# Editing a helical minibinder against a Gemmata protein

The target, a carboxypeptidase regulatory-like domain-containing protein from Gemmata: MRIWLTMAAVCAALAAAGCGSKRPGEVPVYPVKGRVTFRGEPMPHAVVTFYPLGQPFAQALKCRANADPDGNYRLTTYELNDGAPEGEYGVILYVPPAPPEPHALEVPNPPDRLKGAYLDPAKSKLRYTVRPEPNTINIDLP

The starting binder, 73 residues in three helices: NIKAIIEIIRVTIRIIRRIRRVRRRRSNPREVRQRIRFLIQDAKDNVYYILKKNGLSLTFTKYYVKYLYYEFG

Computed backbone of the complex, before any changes:
Amino acid sequence: MRIWLTMAAVCAALAAAGCGSKRPGEVPVYPVKGRVTFRGEPMPHAVVTFYPLGQPFAQALKCRANADPDGNYRLTTYELNDGAPEGEYGVILYVPPAPPEPHALEVPNPPDRLKGAYLDPAKSKLRYTVRPEPNTINIDLP
Amino acid sequence: NIKAIIEIIRVTIRIIRRIRRVRRRRSNPREVRQRIRFLIQDAKDNVYYILKKNGLSLTFTKYYVKYLYYEFG
Repeated sequence: MRIWLTMAAVCAALAAAGCGSKRPGEVPVYPVKGRVTFRGEPMPHAVVTFYPLGQPFAQALKCRANADPDGNYRLTTYELNDGAPEGEYGVILYVPPAPPEPHALEVPNPPDRLKGAYLDPAKSKLRYTVRPEPNTINIDLP
Repeated sequence: NIKAIIEIIRVTIRIIRRIRRVRRRRSNPREVRQRIRFLIQDAKDNVYYILKKNGLSLTFTKYYVKYLYYEFG
């Protein structure tokens, strides 16, 4: 008999719906933080984009972060640093020359230090899972 | 070309709706600006992907992003 599990699941669902959603149509989000490194070196100012798998890229709700000078990042979806919905994600990365801030008006962008290896969602093989709990997801590039 | 243009319009409408939702929140102005910059970057990535997938010129992305930043940034 799974009565206790059913009650726990209902309570968790009610808490998640009330806690993680700020607006109608928003889904619960869970903290996601980590560090971006390339061959052991931190990648400062890396622009990190998580996109849910199983959706067309252009339609998907993106979760974004700009890494700090030490390569540490925290994802934003709806509110700054709130995290991401649970699920499976691909990741694209852009690492500008330090220290320029990523800026929407810079097109074409400054050269990517990773030479475009992770810029194309069709080619990036970065895959991570966001669990319904606080997540630490380090992106260690070979 | 027409299918790509329709898709660009559709994803742009979604981004504008999200930007307007962010502006209605009574959050810290620096926080709001950062969230809008993230949304403009989402729009840039969407259009770039659509144009690249359809073998179209990517220079449109420059003007598209400039417009969004002018209007909302």

The site included a short target helix at Phe57 to Gln59, nearby Lys62 and Arg64, and loops around Glu79 and His103. Binder helix 2 made most of the initial contacts. All structures and binding effects here, however plausible, were computed and not measured.

## Contacts around target Glu79

Step 1 was Arg21Glu/Arg24Glu/Arg25Tyr/Asp45His. Arg21 had rested against target Arg23, and Arg24 had no steady partner. Arg25 had formed salt bridges with target Glu26 and Glu79, and Asp45 with target Arg64. With these edits, the modelled complex seemed far more loosely bound. No reliable pose emerged, perhaps because several charge pairs went at once.

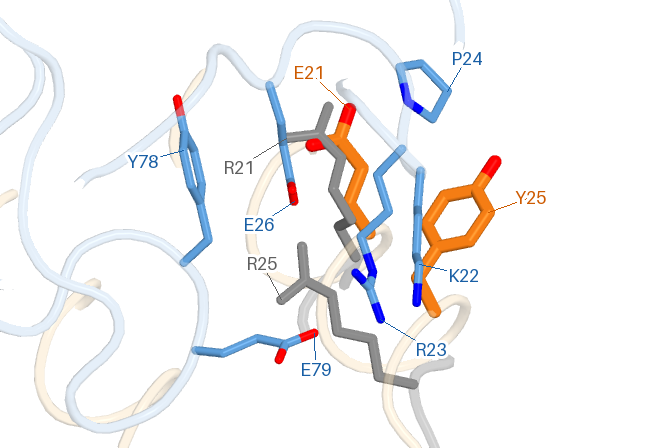
Arg25Tyr and Arg21Glu near target Arg23, Glu26 and Glu79, with old side chains gray, new ones orange and target residues blue. Throughout, dashed lines are the polar contacts of just the one model drawn; only those that persist from model to model count as bonds in the text.

Step 2, Arg18Met, changed a helix 1 residue that only grazed target Leu61. The binder was then predicted to bind less tightly. Methionine grazed the same leucine, so the contacts did not explain the loss.

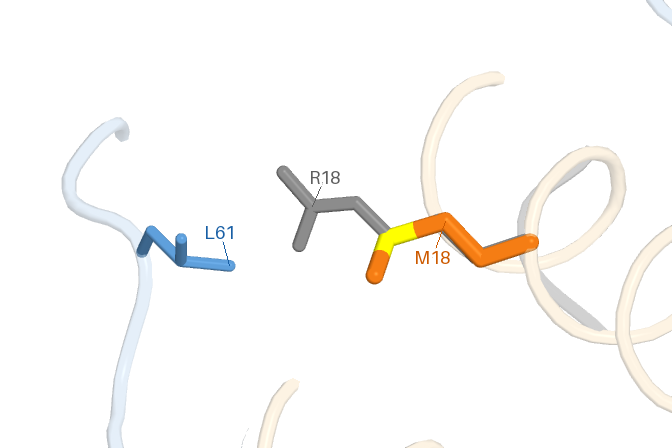
Arg18Met beside target Leu61, with the old binder laid onto the new pose.

Step 3 was Arg35Leu in helix 2. The arginine had hydrogen-bonded to the backbone of target Tyr78 and paired with target Glu79. The edit produced a predicted gain in binding and became the running best. Leucine lay against target Glu79 and Leu80, suggesting that nonpolar packing was worth more here than an exposed salt bridge.

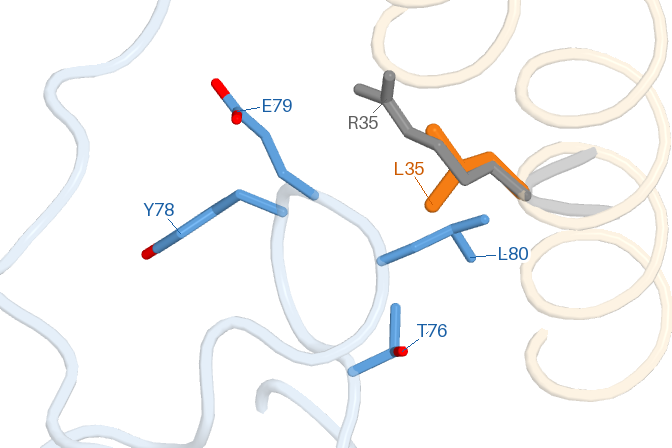
Arg35Leu among target Thr76, Tyr78, Glu79 and Leu80, with the old binder laid onto the new pose.

## The target's N-terminal stretch and the flanks of the site

Step 4 was Thr12Ile/Glu31Pro/Lys52Gln/Phe60Ile. In that order, the old residues had touched target Ala13, Leu80, Asp120 (through a salt bridge) and Thr6. The predicted binding outlook was strongly negative. The pose shifted, and only Pro31 of the four kept its contact. The lost charge pair or a proline in helix 2 could have contributed.

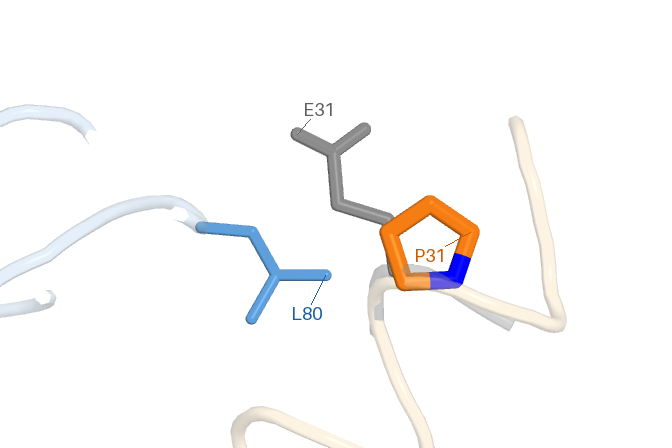
Glu31Pro beside target Leu80.

Step 5 was Val11Thr/Arg20Glu/Glu31Asp/Tyr64Trp. Val11 had touched target Ala58 and Glu31 target Leu80, while Tyr64 met the target's N-terminal stretch and Arg20 brushed it. Calculations indicated that the set was about neutral toward complex formation, and it was not kept. Thr11 and Asp31 retained their partners in a shifted pose. Several N-terminal contacts vanished, perhaps offset by new ones at target Glu106 and Val107.

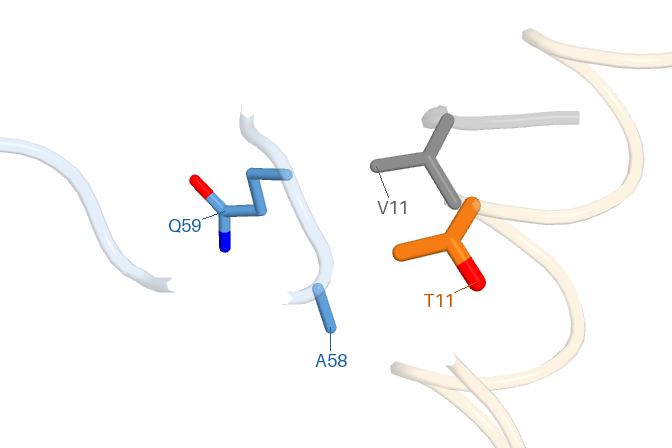
Val11Thr near target Ala58 and Gln59.

Step 6 was Arg14Ser/Ile16Val/Arg17Leu/Leu35Arg. Arg14 had hydrogen-bonded to the backbone of target Gln59, Ile16 and Arg17 had met the target's N-terminal stretch, and Leu35 had touched target Glu79 and Leu80. The predicted complex seemed far more loosely bound. Arg35 regained its polar contacts, but Ser14 had no steady partner and binder Val11 left target Ala58. Undoing step 3 probably accounted for part of the loss.

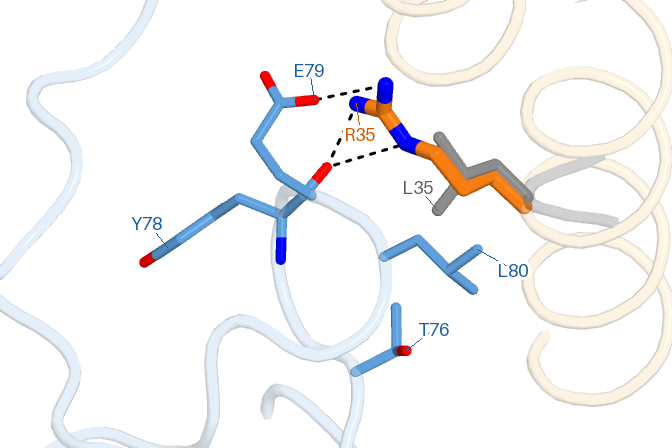
Leu35Arg among target Thr76, Tyr78, Glu79 and Leu80.

Step 7 was Arg18Asn. In the running best, Arg18 now hydrogen-bonded to the backbone of target Thr77. Following the edit, the binder was expected to bind less tightly. Asparagine made no steady contact, and binder Val11 and Arg14 also lost interactions. Since methionine had fared poorly too, this position may have needed arginine's combination of length and charge.

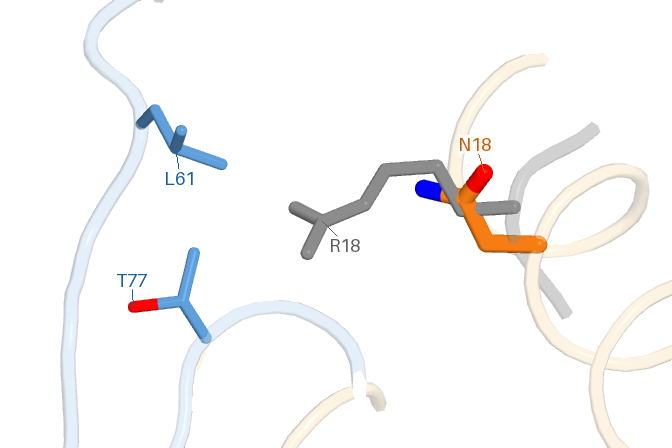
Arg18Asn near target Leu61 and Thr77.

## The patch from target Phe57 to Asn66

Step 8, Asp45Ser, replaced a residue that lay against target Phe57 and formed a salt bridge with target Arg64. It produced a computed loss in binding. Serine still touched both, but its neutral hydrogen bond to the arginine was probably a poor substitute for the charge pair.

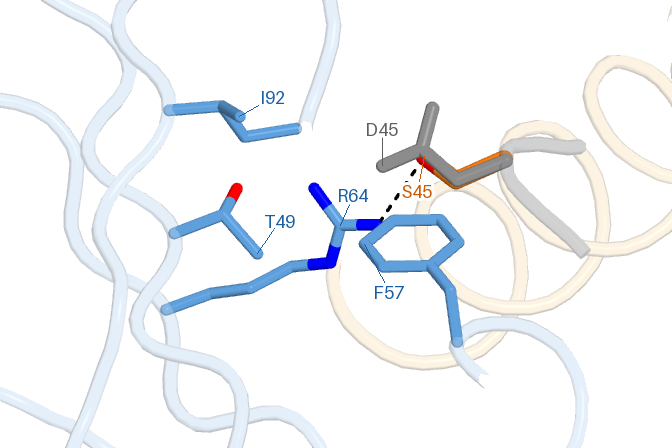
Asp45Ser among target Thr49, Phe57, Arg64 and Ile92.

Step 9 was Asn46Ser. Asn46 had sat against target Ala58, hydrogen-bonding to its backbone and to target Lys62. The predicted outlook was positive, and this became the running best. Serine kept all these interactions, so the smaller side chain may simply have fitted better. Binder Asp42 switched its salt bridge from target Arg64 to Lys62, although that new pairing had also appeared in poorer designs.

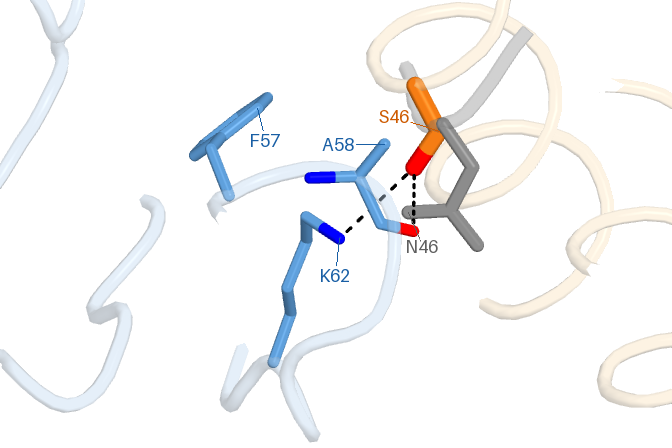
Asn46Ser beside target Phe57, Ala58 and Lys62.

Step 10 was Ile9Val/Arg21Lys/Phe38Met/Tyr49Arg. Ile9 had touched target Ala9, and Arg21 had paired with target Glu26. Phe38 had covered target Arg64, Ala65 and Thr76, and Tyr49 target Phe57 and Pro121. Calculations indicated that the set strongly disfavored complex formation. Val9 and Lys21 kept their partners, but Met38 lost target Ala65, and Arg49 traded target Pro121 for a backbone hydrogen bond to target Leu119. Removing both rings may have been costly, though neither edit was isolated.

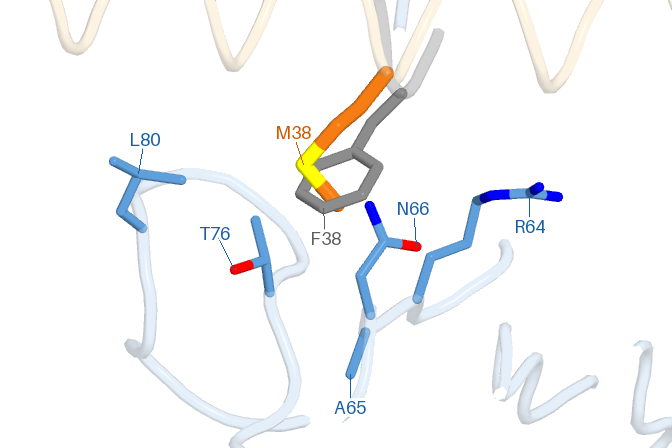
Phe38Met near target Arg64, Ala65, Asn66, Thr76 and Leu80.

Step 11 was Phe38Asn alone, at the same ring over target Arg64, Ala65 and Thr76. The modelled complex seemed about as tightly bound, and the running best stayed. Asparagine touched only target Arg64, so the ring's wider coverage apparently added little.

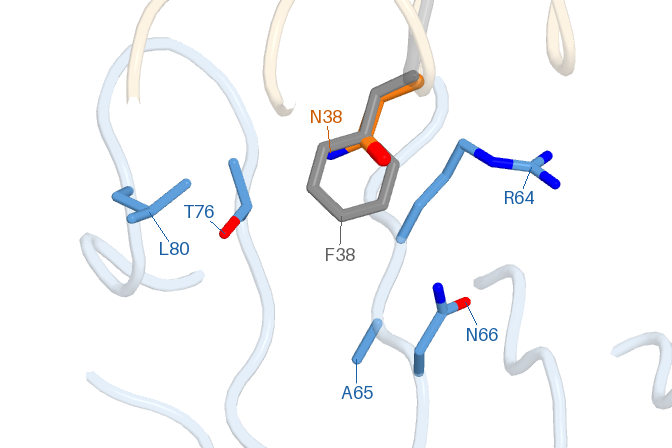
Phe38Asn near target Arg64, Ala65, Asn66, Thr76 and Leu80.

## The rim of the interface

Step 12 was Arg14Trp/Arg21Met/Leu35Phe/Phe60His. Arg14 had hydrogen-bonded to the backbone of target Ala58, and Arg21 had paired with target Glu26. Leu35 had touched target Glu79 and Leu80, and Phe60 target Thr6. This binder was predicted to bind far less tightly. Its placement was too uncertain to read contacts, so crowding by the new rings at 14 and 35 remained a guess.

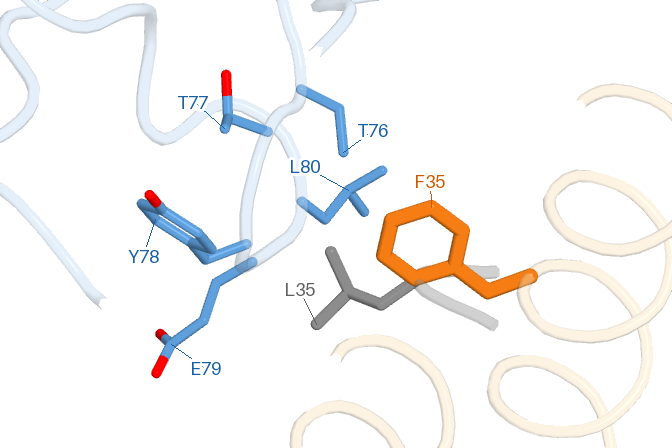
Leu35Phe beside the target loop from Thr76 to Leu80.

Step 13, Tyr67Phe, removed the hydroxyl from a helix 3 residue resting on target Val10. It produced essentially no change in predicted binding and was not kept. Phenylalanine had no steady partner, again suggesting that N-terminal contacts were expendable.

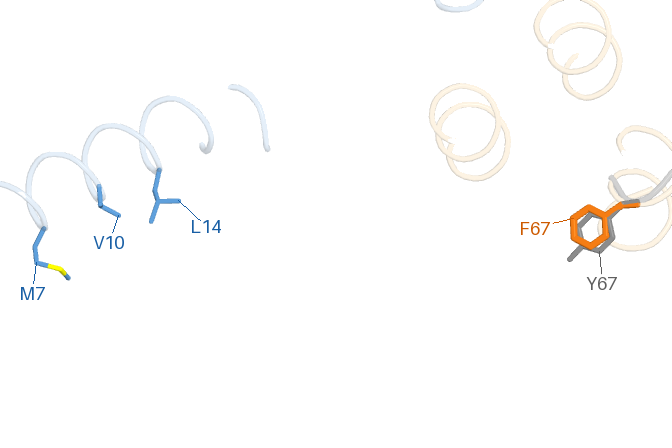
Tyr67Phe near target Met7, Val10 and Leu14.

Step 14 was Ile13Arg/Arg21Val/Gln41Leu/Thr61Leu. Ile13 had touched target Ala13 and Ala16, Arg21 had paired with target Glu26, Gln41 had lain against target Arg64, and Thr61 had no steady partner. The computed outlook was positive, and all four edits entered the running best. Arg13 lost its contacts and Val21 only brushed target Glu26, while Leu41 stayed on target Arg64 and Leu61 reached target Val107. Added nonpolar packing was a plausible cause, but no single edit could be credited.

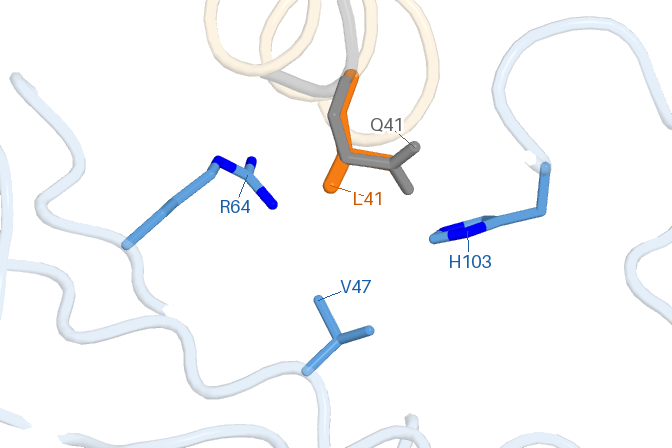
Gln41Leu among target Val47, Arg64 and His103.

## The surfaces at target Ala58 and Arg64

Step 15 was Val11Leu/Glu31Met/Phe38Val/Ile50Val. Val11 and Ile50 had both touched target Ala58, Glu31 had met target Leu80, and Phe38 had spanned target Arg64 to Asn66 plus Thr76. Calculations indicated that the set disfavored complex formation. Met31 kept its contact and Val38 held only target Arg64. Leu11 and Val50 barely reached target Ala58, and binder Arg14 lost its hydrogen bond there, so a poorer fit around that alanine may have mattered.

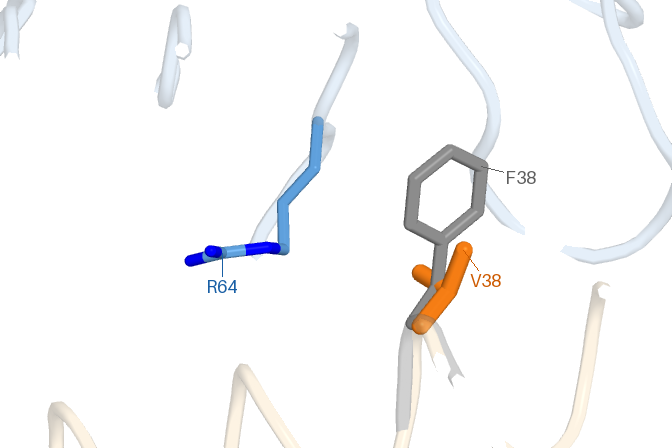
Phe38Val beside target Arg64, with the old binder laid onto the new pose.

Step 16 was Arg10Tyr/Arg26Ile/Phe38Pro/Tyr69Phe. In order, the old residues had touched target Gln59, Glu79, the Arg64 patch and Leu105. The predicted complex seemed more loosely bound. Phe69 held its contact, but the other three faded or vanished. Proline, lacking a backbone NH, may also have distorted helix 2.

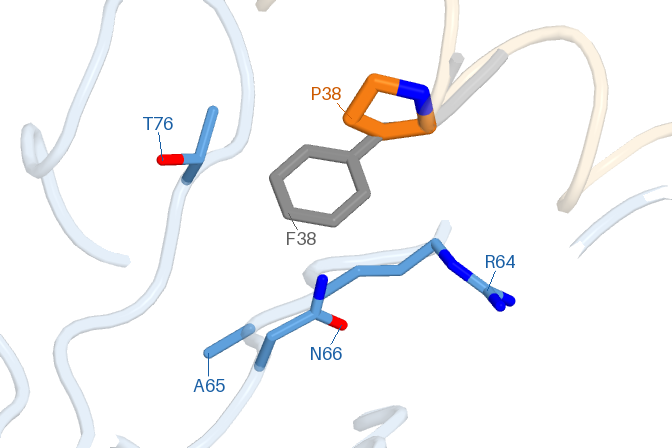
Phe38Pro near target Arg64, Ala65, Asn66 and Thr76.

Step 17 applied Phe38Asn to the newer running best, where the ring touched target Arg64, Ala65, Asn66 and Thr76. The binder was expected to bind about as tightly, and the edit was not kept. Asparagine again touched only target Arg64, reinforcing the inference that the ring was optional.

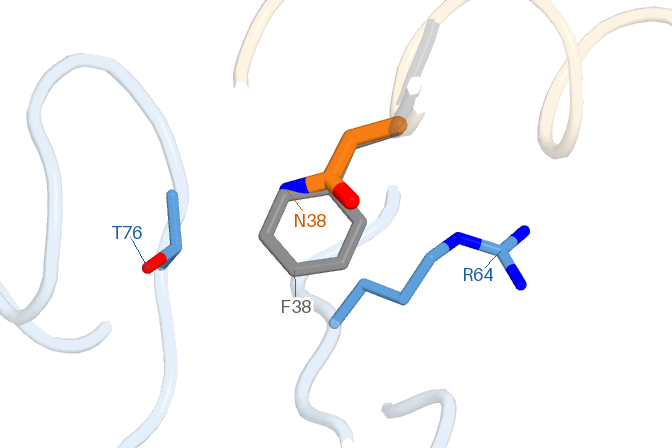
Phe38Asn near target Arg64 and Thr76, with the old binder laid onto the new pose.

## What this target wanted from a binder

The overall best came from step 14 and carried Ile13Arg/Arg21Val/Arg35Leu/Gln41Leu/Asn46Ser/Thr61Leu. It had a confidently modelled interface and was predicted to bind far better than the start.

Its sequence: NIKAIIEIIRVTRRIIRRIRVVRRRRSNPREVRQLIRFLILDAKDSVYYILKKNGLSLTFLKYYVKYLYYEFG

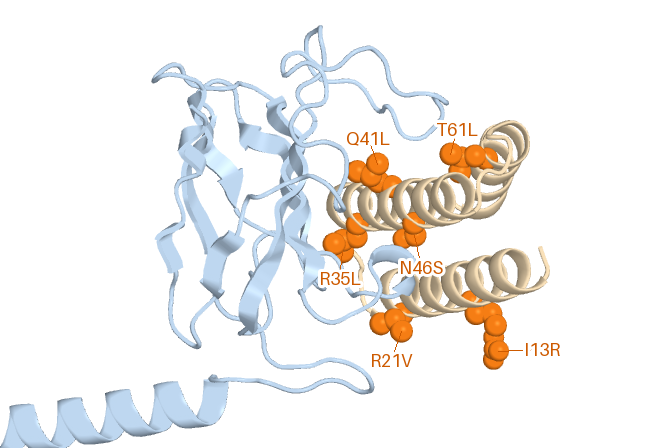
The final complex, with the target pale blue, the binder pale orange and side chains that differ from the start as orange spheres.

The clearest predicted preferences lay on binder helix 2: leucine at 35 against target Glu79 and Leu80, an acid at 45 facing target Arg64, and a small hydrogen-bonding serine at 46 beside target Ala58 and Lys62. On helix 1, the predictions favored arginine at 18, near target Thr77.

On evidence from grouped edits only, they also favored binder leucines at 41 and 61, and keeping Arg14, Val11 and Ile50 around target Ala58, Tyr49 on target Phe57 and Pro121, and Lys52 opposite target Asp120.

Binder position 38 tolerated asparagine, and individual contacts with the target's N-terminal stretch looked dispensable. The predictions argued against neutralizing binder Asp45 or replacing Arg18 and, less firmly, against prolines in helix 2, bulky rings at 14 and 35, or removing several salt bridges together.